# Editing an antibody Fv against a heme oxygenase

The target was a staphylobilin-producing heme oxygenase from Scopulibacillus, possibly a single domain of it.

Target sequence: MYVVVNTITTEDPEKIAERFRMSAPQLKECNGFVNMELWKADNKIEAISRWETKEDFEAYVNSDMFHQHHSHSRKAEKQTSQTQNSQASYYEGEVIA

Starting Fv: VH: QVQLVQSGAEVKKPGESVKVSCKASGYTFTGGAFHWVRQAPGQGLEWMGWINPYDGYRQYNEKFKGRVTITADKSTSTAYMELSSLRSEDTAVYYCARLYNDEYYWGQGTTVTVSS VL: DIQMTQSPSSLSASVGDRVTITCKASQNIFDYLAWYQQKPGKAPKLLISSADDLLSGVPSRFSGSGSGTDFTLTISSLQPEDFATYFCQQNFSMRKTFGQGTKVEIK

Here is the predicted structure of the unmutated complex.
Amino acid sequence: MYVVVNTITTEDPEKIAERFRMSAPQLKECNGFVNMELWKADNKIEAISRWETKEDFEAYVNSDMFHQHHSHSRKAEKQTSQTQNSQASYYEGEVIA
Amino acid sequence: QVQLVQSGAEVKKPGESVKVSCKASGYTFTGGAFHWVRQAPGQGLEWMGWINPYDGYRQYNEKFKGRVTITADKSTSTAYMELSSLRSEDTAVYYCARLYNDEYYWGQGTTVTVSS
Amino acid sequence: DIQMTQSPSSLSASVGDRVTITCKASQNIFDYLAWYQQKPGKAPKLLISSADDLLSGVPSRFSGSGSGTDFTLTISSLQPEDFATYFCQQNFSMRKTFGQGTKVEIK
């Protein structure tokens, strides 16, 4: 399993969470997508997506859907606070329990 | 400059097959999906299917299931659509299209005429 | 698949008229809707993405609105070059679907 964690520092985590909720149903159409979780804190969102393989995630990055998500992210940035930082982290994951 | 250039017009008989090509230039071939869309004379646009050239993953409109095959060749930066068991109602202009940098790029269209 | 229904199928209007075209989706597509213009013998041209985002170089008389299932394209003052067919496309699914089109004729 390939795991991608997008860590977003923000003054308004609920607005960021709503953006991910809008996009999550679309991800079910991606080959190899397993699930997505959102973890909220006072000034931070962790968006955790799980993929069957790294190649499946890379295919998503090279798709129209990824492009559309970038467009909607740019639109949302015009409507949110200025203090928003994003970092991606990548893992090999397994369910052990 | 981004371009999608399609193969030339085709005249076919019922029962034959047609294969239309779409060559991409001016951007990364694997940077988005190729969609195939057709338009019969005087009618609207009908989505036929798509392929992700990165991994070859593809989906088809159920209307064309079993008759349409969409492929991509990274080495020539070319996508293909093949439609088999042609009928007169398959007479249309066939377009390839893709989204790149928030803009949709369309090929010039390929006229396929199916007549006895 | 997501069905897109446009109305009207055609209309006649004079230069300067306000033209309104509607598009309805068979399910919630949020704001994942595009509007295209197509002139005879030409490939479609994208006018509006994400329901209301006017593309660079598209005249400001074009505007889009709506979300969810109901969407509208408006031409505030019709010009002679706006004679064309207009259609919507949902971009919520990779399985794209289109409205049947609205032909705008100049009276």
């Amino acid at each position: 399993m390939y795991v991608v964690v997008n860590t977003i520092t923000t003054e308004d985590p609920e607005k960021i969470a709503e953006r991910f909720r809008m996009s999550a149903p679309q991800l079910k159409e991606c080959n190899g997508f397993v699930n997505m979780e959102l973890w909220k804190a006072d000034n931070k969102i962790e968006a955790i997506s799980r993929w069957e393989t790294k190649e499946d995630f890379e295919a998503y990055v090279n798709s129209d859907m990824f492009h559309q998500h970038h467009s909607h992210s740019r639109k949302a940035e015009k409507q949110t606070s200025q203090t928003q930082n994003s970092q991606a982290s990548y893992y090999e994951g397994e369910v052990i329990a | 400059q981004v371009q999608l250039v399609q193969s030339g017009a085709e005249v076919k008989k019922p029962g034959e097959s047609v294969k239309v090509s779409c060559k991409a230039s001016g951007y990364t071939f694997t940077g988005g999906a190729f969609h195939w869309v057709r338009q019969a004379p005087g009618q609207g646009l009908e989505w036929m299917g798509w392929i992700n050239p990165y991994d070859g993953y593809r989906q088809y409109n159920e209307k064309f299931k079993g008759r349409v095959t969409i492929t991509a060749d990274k080495s020539t930066s070319t996508a293909y659509m093949e439609l088999s068991s042609l009928r007169s109602e398959d007479t249309a202009v066939y377009y390839c299209a893709r989204l790149y940098n928030d803009e949709y790029y369309w090929g010039q269209g390929t006229t396929v005429t199916v007549s006895s | 698949d997501i069905q897109m229904t446009q109305s009207p199928s055609s209309l006649s209007a004079s230069v300067g008229d306000r033209v309104t075209i509607t598009c309805k989706a068979s399910q919630n597509i949020f704001d994942y809707l595009a509007w295209y213009q197509q002139k005879p013998g030409k490939a479609p041209k994208l006018l509006i993405s994400s329901a209301d985002d006017l593309l660079s170089g598209v005249p400001s008389r074009f505007s889009g609105s709506g979300s969810g299932t109901d969407f509208t394209l408006t031409i505030s003052s019709l010009q002679p070059e706006d004679f064309a067919t207009y259609f919507c496309q949902q971009n919520f699914s990779m399985r794209k679907t289109f409205g049947q089109g609205t032909k705008v004729e100049i009276k």

The site was mostly helical, with one patch running from Met22 to Asn31 and another from Glu55 to Lys75. VL faced Met22, Gln26, Glu29, His72 and Lys75, while VH covered Glu58, Ala59, Asn62 and Asp64 and reached Arg74.

All structures and binding outcomes here were computed, not measured. Numbering is sequential along each chain. Binder residues are marked VH or VL, and unmarked residues belong to the target. Each candidate was built on and compared with the best design so far, called the reference.

## 1. VL Y32W/M94W

The predicted consequence of VL Y32W/M94W was weaker binding. In CDR-L1, VL Tyr32 had rested against Met22, Gln26 and His72 and hydrogen-bonded to Gln26. Tryptophan reached Gln68 and His69 but gave up that bond and Met22. In CDR-L3, VL Trp94 kept the backbone bond to Glu29 and the contact with Met65 but lost Asp64. The larger rings may have fitted less well.

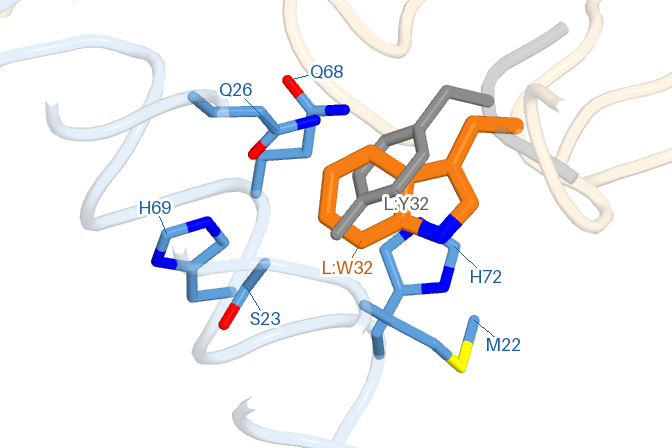
VL Y32W is shown with the old side chain in gray, the new one in orange and target residues, including Met22, Gln26 and His72, in blue. The close-ups each come from a single predicted structure, whose polar contacts are dashed; the description keeps to bonds found in a majority of the models.

## 2. VH Y54I/N101D

The binder was altered by VH Y54I/N101D, and its modelled grip loosened greatly. No reliable complex emerged. VH Tyr54, in CDR-H2, had hydrogen-bonded to Glu58 and lain against Glu58, Ala59 and Asn62, using a ring and hydroxyl that isoleucine lacks. VH Asn101, in CDR-H3, had no consistent partner, although the added charge could also have mattered.

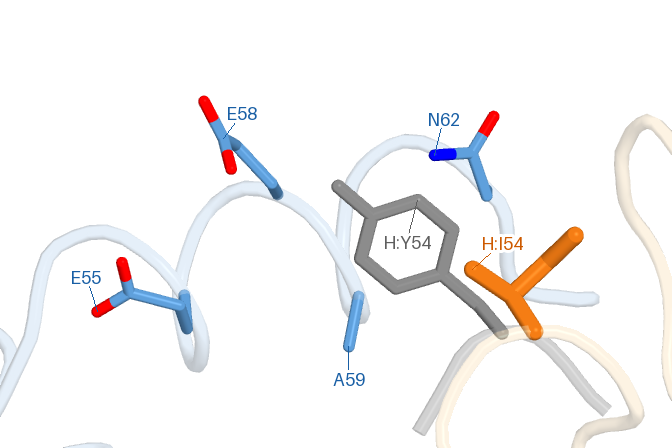
VH Y54I is shown beside Glu58, Ala59 and Asn62.

## 3. VH G32Y/D102N

With VH G32Y/D102N, predicted affinity fell far below the reference. The Fv could not be placed with confidence. VH Gly32, in CDR-H1, had grazed Asn62, Ser63 and Asp64, perhaps leaving no room for a ring. VH Asp102 had bonded to Ser71 and formed a salt bridge with Arg74, which neutral asparagine cannot do.

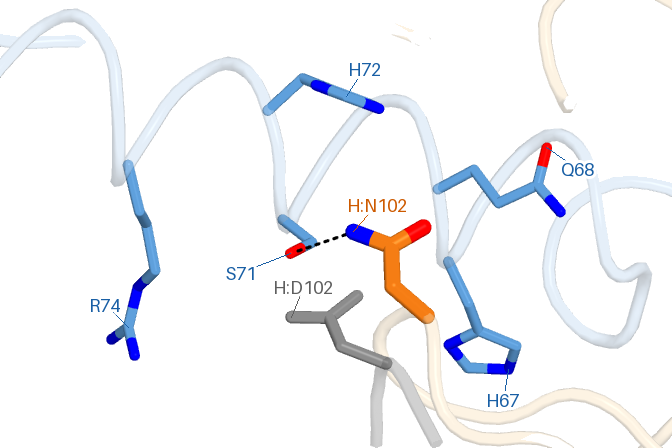
VH D102N is shown near Ser71 and Arg74.

## 4. VH D55E and VL S93T

In this binder, VH D55E with VL S93T sharply reduced computed binding. The binding mode became uncertain. VH Asp55 had touched Ala59 close to the like-charged Asp56, and glutamate kept that charge on a longer arm. VL Ser93 had hydrogen-bonded to Glu29; threonine retains a hydroxyl but adds a methyl branch. Why such conservative edits cost so much was unclear.

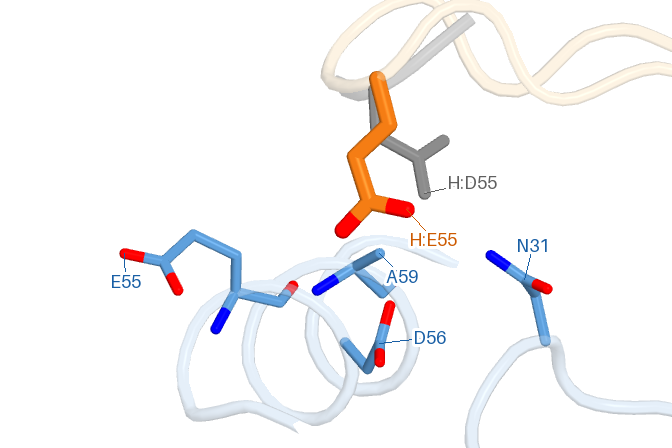
VH D55E, overlaid on the earlier design's pose, is shown near Asp56 and Ala59.

## 5. VH Y100H and VL F92Y

The pairing of VH Y100H and VL F92Y was predicted to be beneficial. VH His100 settled against Asp64, whereas the tyrosine had lacked a steady contact. VL Tyr92 kept the phenylalanine's packing and backbone bond at Gln26 and added a hydrogen bond to the Met22 backbone, presumably through its new hydroxyl.

Asp64 gained a salt bridge with VH Arg98 while losing VH His35 and VH Leu99, and the bond from VH Tyr54 to Glu58 lapsed. Either edit could have supplied the net gain. This candidate became the reference.

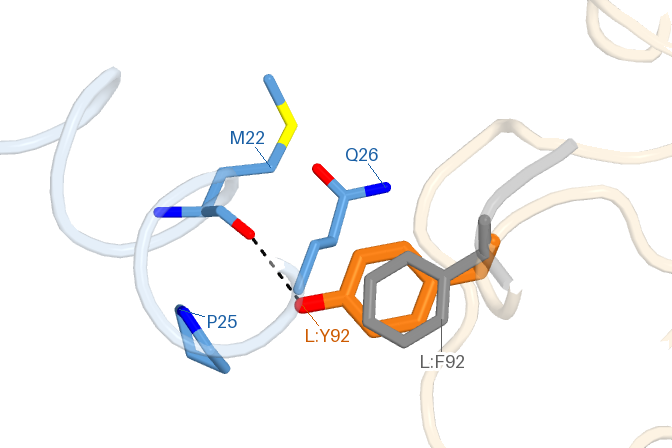
VL F92Y is shown with Met22, Pro25 and Gln26.

## 6. VH Y54L and VL S93H

The modelled consequence of VH Y54L with VL S93H was much weaker binding. No dependable pose was found. Leucine removed the flat ring lying on Ala59 and Asn62, and histidine put a bulkier group where VL Ser93 had bonded to Glu29. Either change of shape might have spoiled the fit.

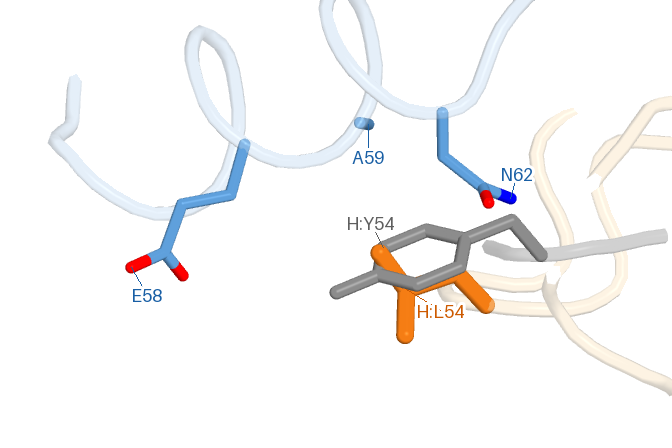
VH Y54L is shown beside Glu58, Ala59 and Asn62.

## 7. VL Y32K/S93K

After VL Y32K/S93K, the predicted grip was far looser. The complex had no trustworthy geometry. In this reference, VL Tyr32 had leaned on Met22 and Gln68, a role poorly suited to a flexible, charged chain. VL Lys93 might have paired with Glu29, but opposite charges alone evidently could not rescue the candidate.

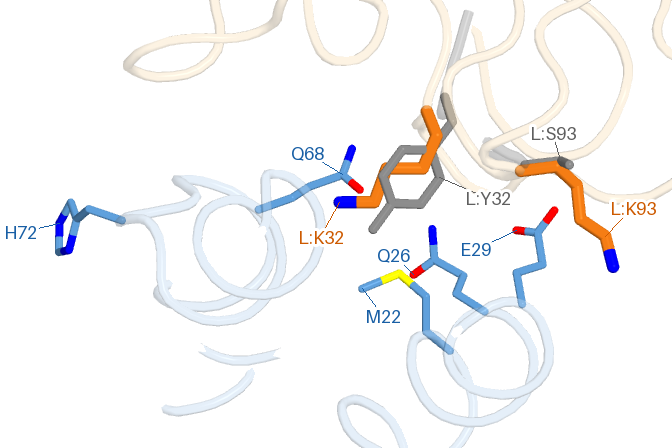
VL Y32K/S93K is shown with Met22, Gln26, Glu29, Gln68 and His72.

## 8. VL F30L/Y92W

With VL F30L/Y92W, expected affinity stayed about level with the reference. VL Leu30 touched Met22 as phenylalanine had. VL Trp92 lost the bond to the Met22 backbone but kept its Gln26 contacts and reached Pro25. Contacts elsewhere also shifted, with Asp64 trading VH Arg98 for VH His35. Gains and losses may have cancelled, and the reference stood.

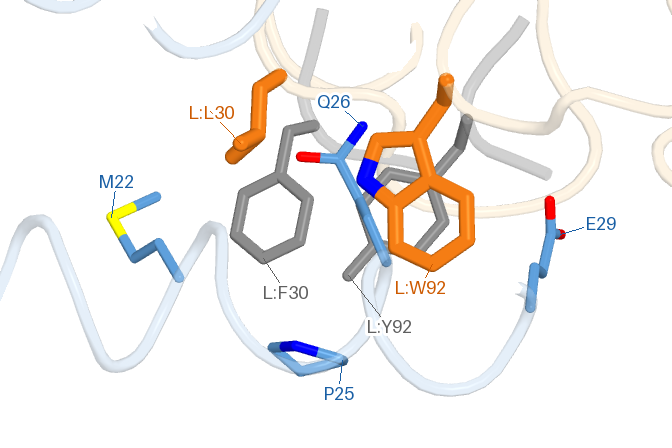
VL F30L/Y92W is shown with Met22, Pro25 and Gln26.

## 9. VH N52L and VL M94N

In this binder, VH N52L with VL M94N greatly reduced predicted binding. No convincing pose remained. VH Asn52 had only brushed Ala59, Asn62 and Ser63, and leucine may have been unsuited to those largely polar surroundings. VL Met94 had bonded to Glu29 through its backbone, which asparagine could also do, so the contacts explained little.

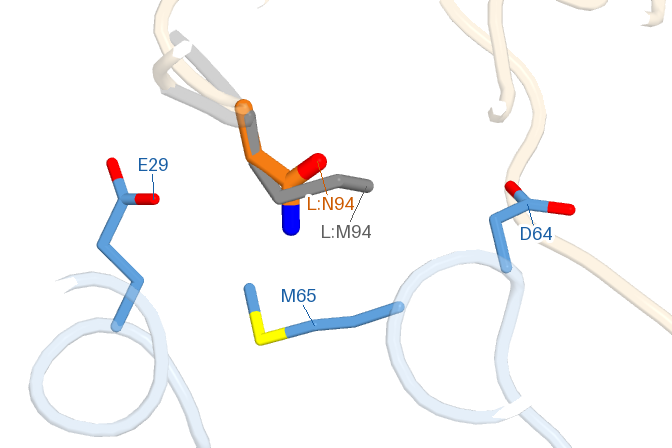
VL M94N, overlaid on the earlier design's pose, is shown near Glu29, Asp64 and Met65.

## 10. VH A33N and VL M94S

The computed verdict on VH A33N with VL M94S was favorable. VH Asn33 kept the backbone bond to Asp64 and now also nestled against it. VL Ser94 kept its backbone bond to Glu29 and added a side-chain bond, a natural role for a short hydroxyl beside a carboxylate.

VH Gly32 gained a backbone bond with Asn62, while VH His35 and VH Tyr54 recovered their bonds to Asp64 and Glu58. VH Arg98 and VH His100 left Asp64, and VL Tyr32 left Gln68. The richer hydrogen bonding plausibly explained the gain, though neither edit was tested alone. Both were carried into the new reference.

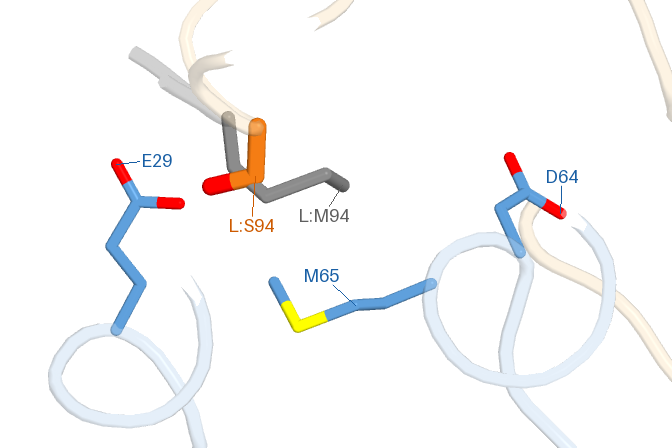
VL M94S is shown with Glu29, Asp64 and Met65.

## 11. VH N52E/Y54K

The predicted consequence of VH N52E/Y54K was a severe weakening of binding. The Fv had no well-defined placement. VH Asn52 had bonded to the Ala59 backbone, and glutamate cannot donate such a bond. Lysine offered a charge complementary to Glu58 but removed the ring that had covered Glu58, Ala59 and Asn62.

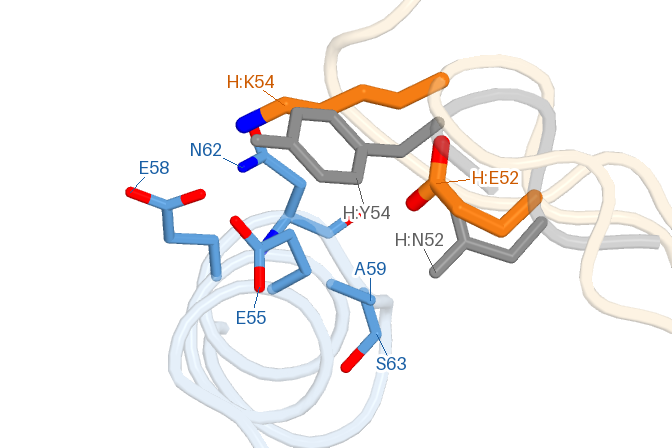
VH N52E/Y54K, overlaid on the earlier design's pose, is shown near Glu58, Ala59 and Asn62.

## 12. VH D55T and VL S93Y

The binder received VH D55T and VL S93Y, and its modelled hold slackened greatly. VH Thr55 still touched Ala59, but VL Tyr93 merely lay against Glu29, where serine had made a hydrogen bond. The unedited VH Tyr54 lost Glu58 and Ala59. New bonds from VH Asn52 to the Asn62 backbone and from VH Tyr57 to Asp56 apparently failed to compensate.

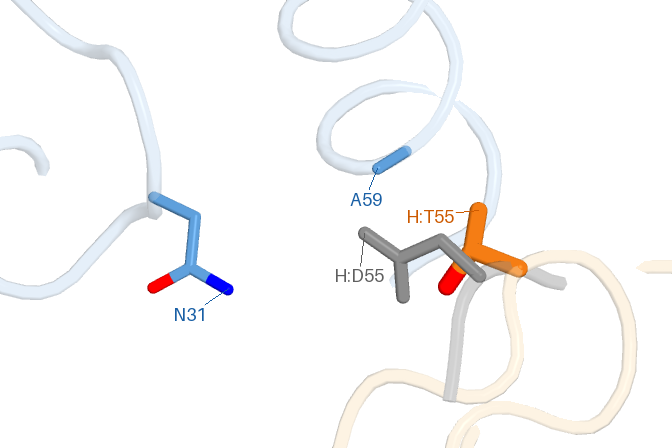
VH D55T is shown near Asn31 and Ala59.

## 13. VH Y54N and VL S50E

With VH Y54N and VL S50E, computed affinity dropped far below the reference. VH Asn54 still touched Ala59 and Asn62 but no longer reached Glu58, and VH Tyr104 lost its bond to Asp64. In CDR-L2, VL Glu50 kept the backbone bond to Lys75 without gaining a salt bridge. The missing ring was a plausible cause, consistent with the other replacements of VH Tyr54.

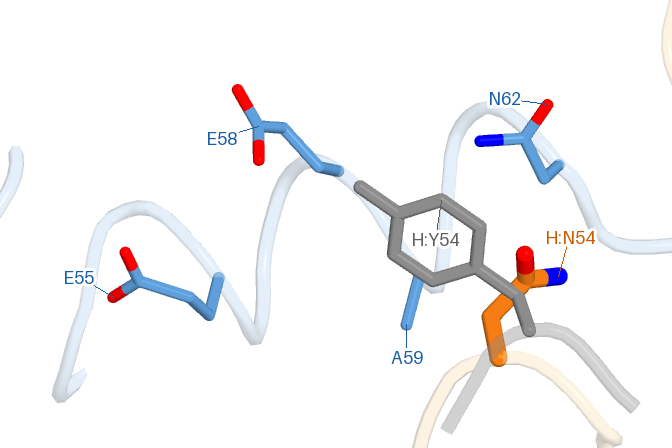
VH Y54N is shown beside Glu58, Ala59 and Asn62.

## 14. VH Y57M and VL Y32L

In this binder, VH Y57M with VL Y32L reduced predicted binding. VH Met57 preserved the contact with Asn31. VL Leu32 kept only His72, losing Met22 and both the packing and the bond at Gln26, while VL Asp53 lost its salt bridge with Lys75. Leucine probably lacked the reach and polar tip needed to join the two patches.

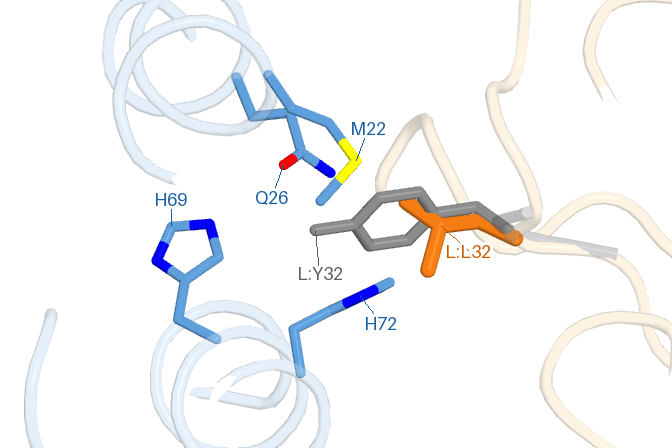
VL Y32L is shown with Met22, Gln26 and His72.

## 15. VH N33L and VL F30M

The combination of VH N33L and VL F30M was predicted to be detrimental. VL Met30 still touched Met22, and VH Leu33 kept its Asp64 contacts while adding Ser63. However, VH Leu99 and VH Tyr104 lost Asp64, and VH Asp102 lost its salt bridge with Arg74. A larger nonpolar group beside Asp64 may have displaced CDR-H3.

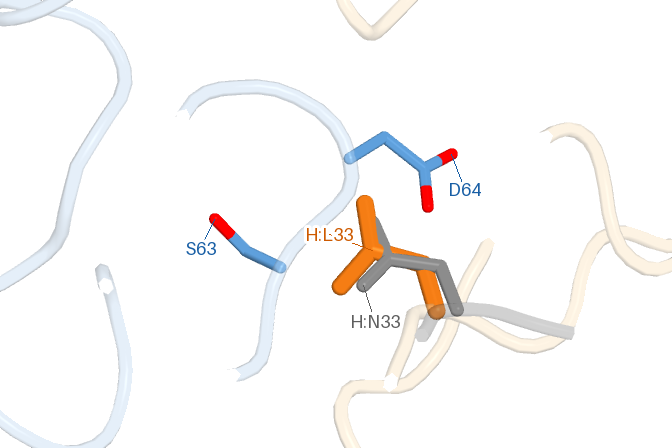
VH N33L is shown with Ser63 and Asp64.

## What the target wants from a binder

The best design was candidate 10, carrying VH A33N/Y100H and VL F92Y/M94S. It was predicted to bind far better than the starting Fv, with moderate confidence in the modelled interface.

Final Fv: VH: QVQLVQSGAEVKKPGESVKVSCKASGYTFTGGNFHWVRQAPGQGLEWMGWINPYDGYRQYNEKFKGRVTITADKSTSTAYMELSSLRSEDTAVYYCARLHNDEYYWGQGTTVTVSS VL: DIQMTQSPSSLSASVGDRVTITCKASQNIFDYLAWYQQKPGKAPKLLISSADDLLSGVPSRFSGSGSGTDFTLTISSLQPEDFATYFCQQNYSSRKTFGQGTKVEIK

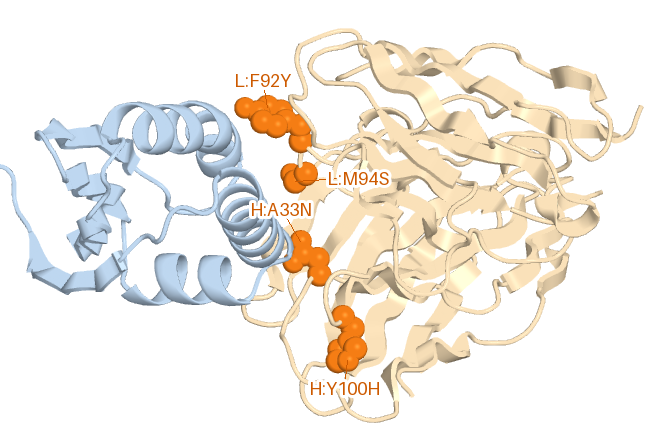
The final complex is shown with the target in pale blue, the binder in pale orange and the side chains that differ from the start as orange spheres.

The predictions favored short hydrogen-bond donors, VL Ser93 and VL Ser94, at Glu29, and a polar setting for Asp64, supplied by VH Asn33, VH His35 and VH Tyr104. Tyrosine was preferred at VH 54, over Glu58, Ala59 and Asn62, and at VL 32, between Met22, Gln26 and His72. Acidic side chains met the basic end of the site, with VH Asp102 at Arg74 and VL Asp31, Asp52 and Asp53 at Lys75. The Met22 edge seemed more tolerant, accepting leucine at VL 30 together with tryptophan in place of VL Tyr92.

The predictions disfavored replacing VH Tyr54 or VL Tyr32, enlarging VL Ser93 or VH Gly32, placing leucine at VH 33, and changing VH Asn52, Asp55 or Asp102. Because every candidate carried two edits, these preferences remain inferences, best supported where several different replacements pointed the same way.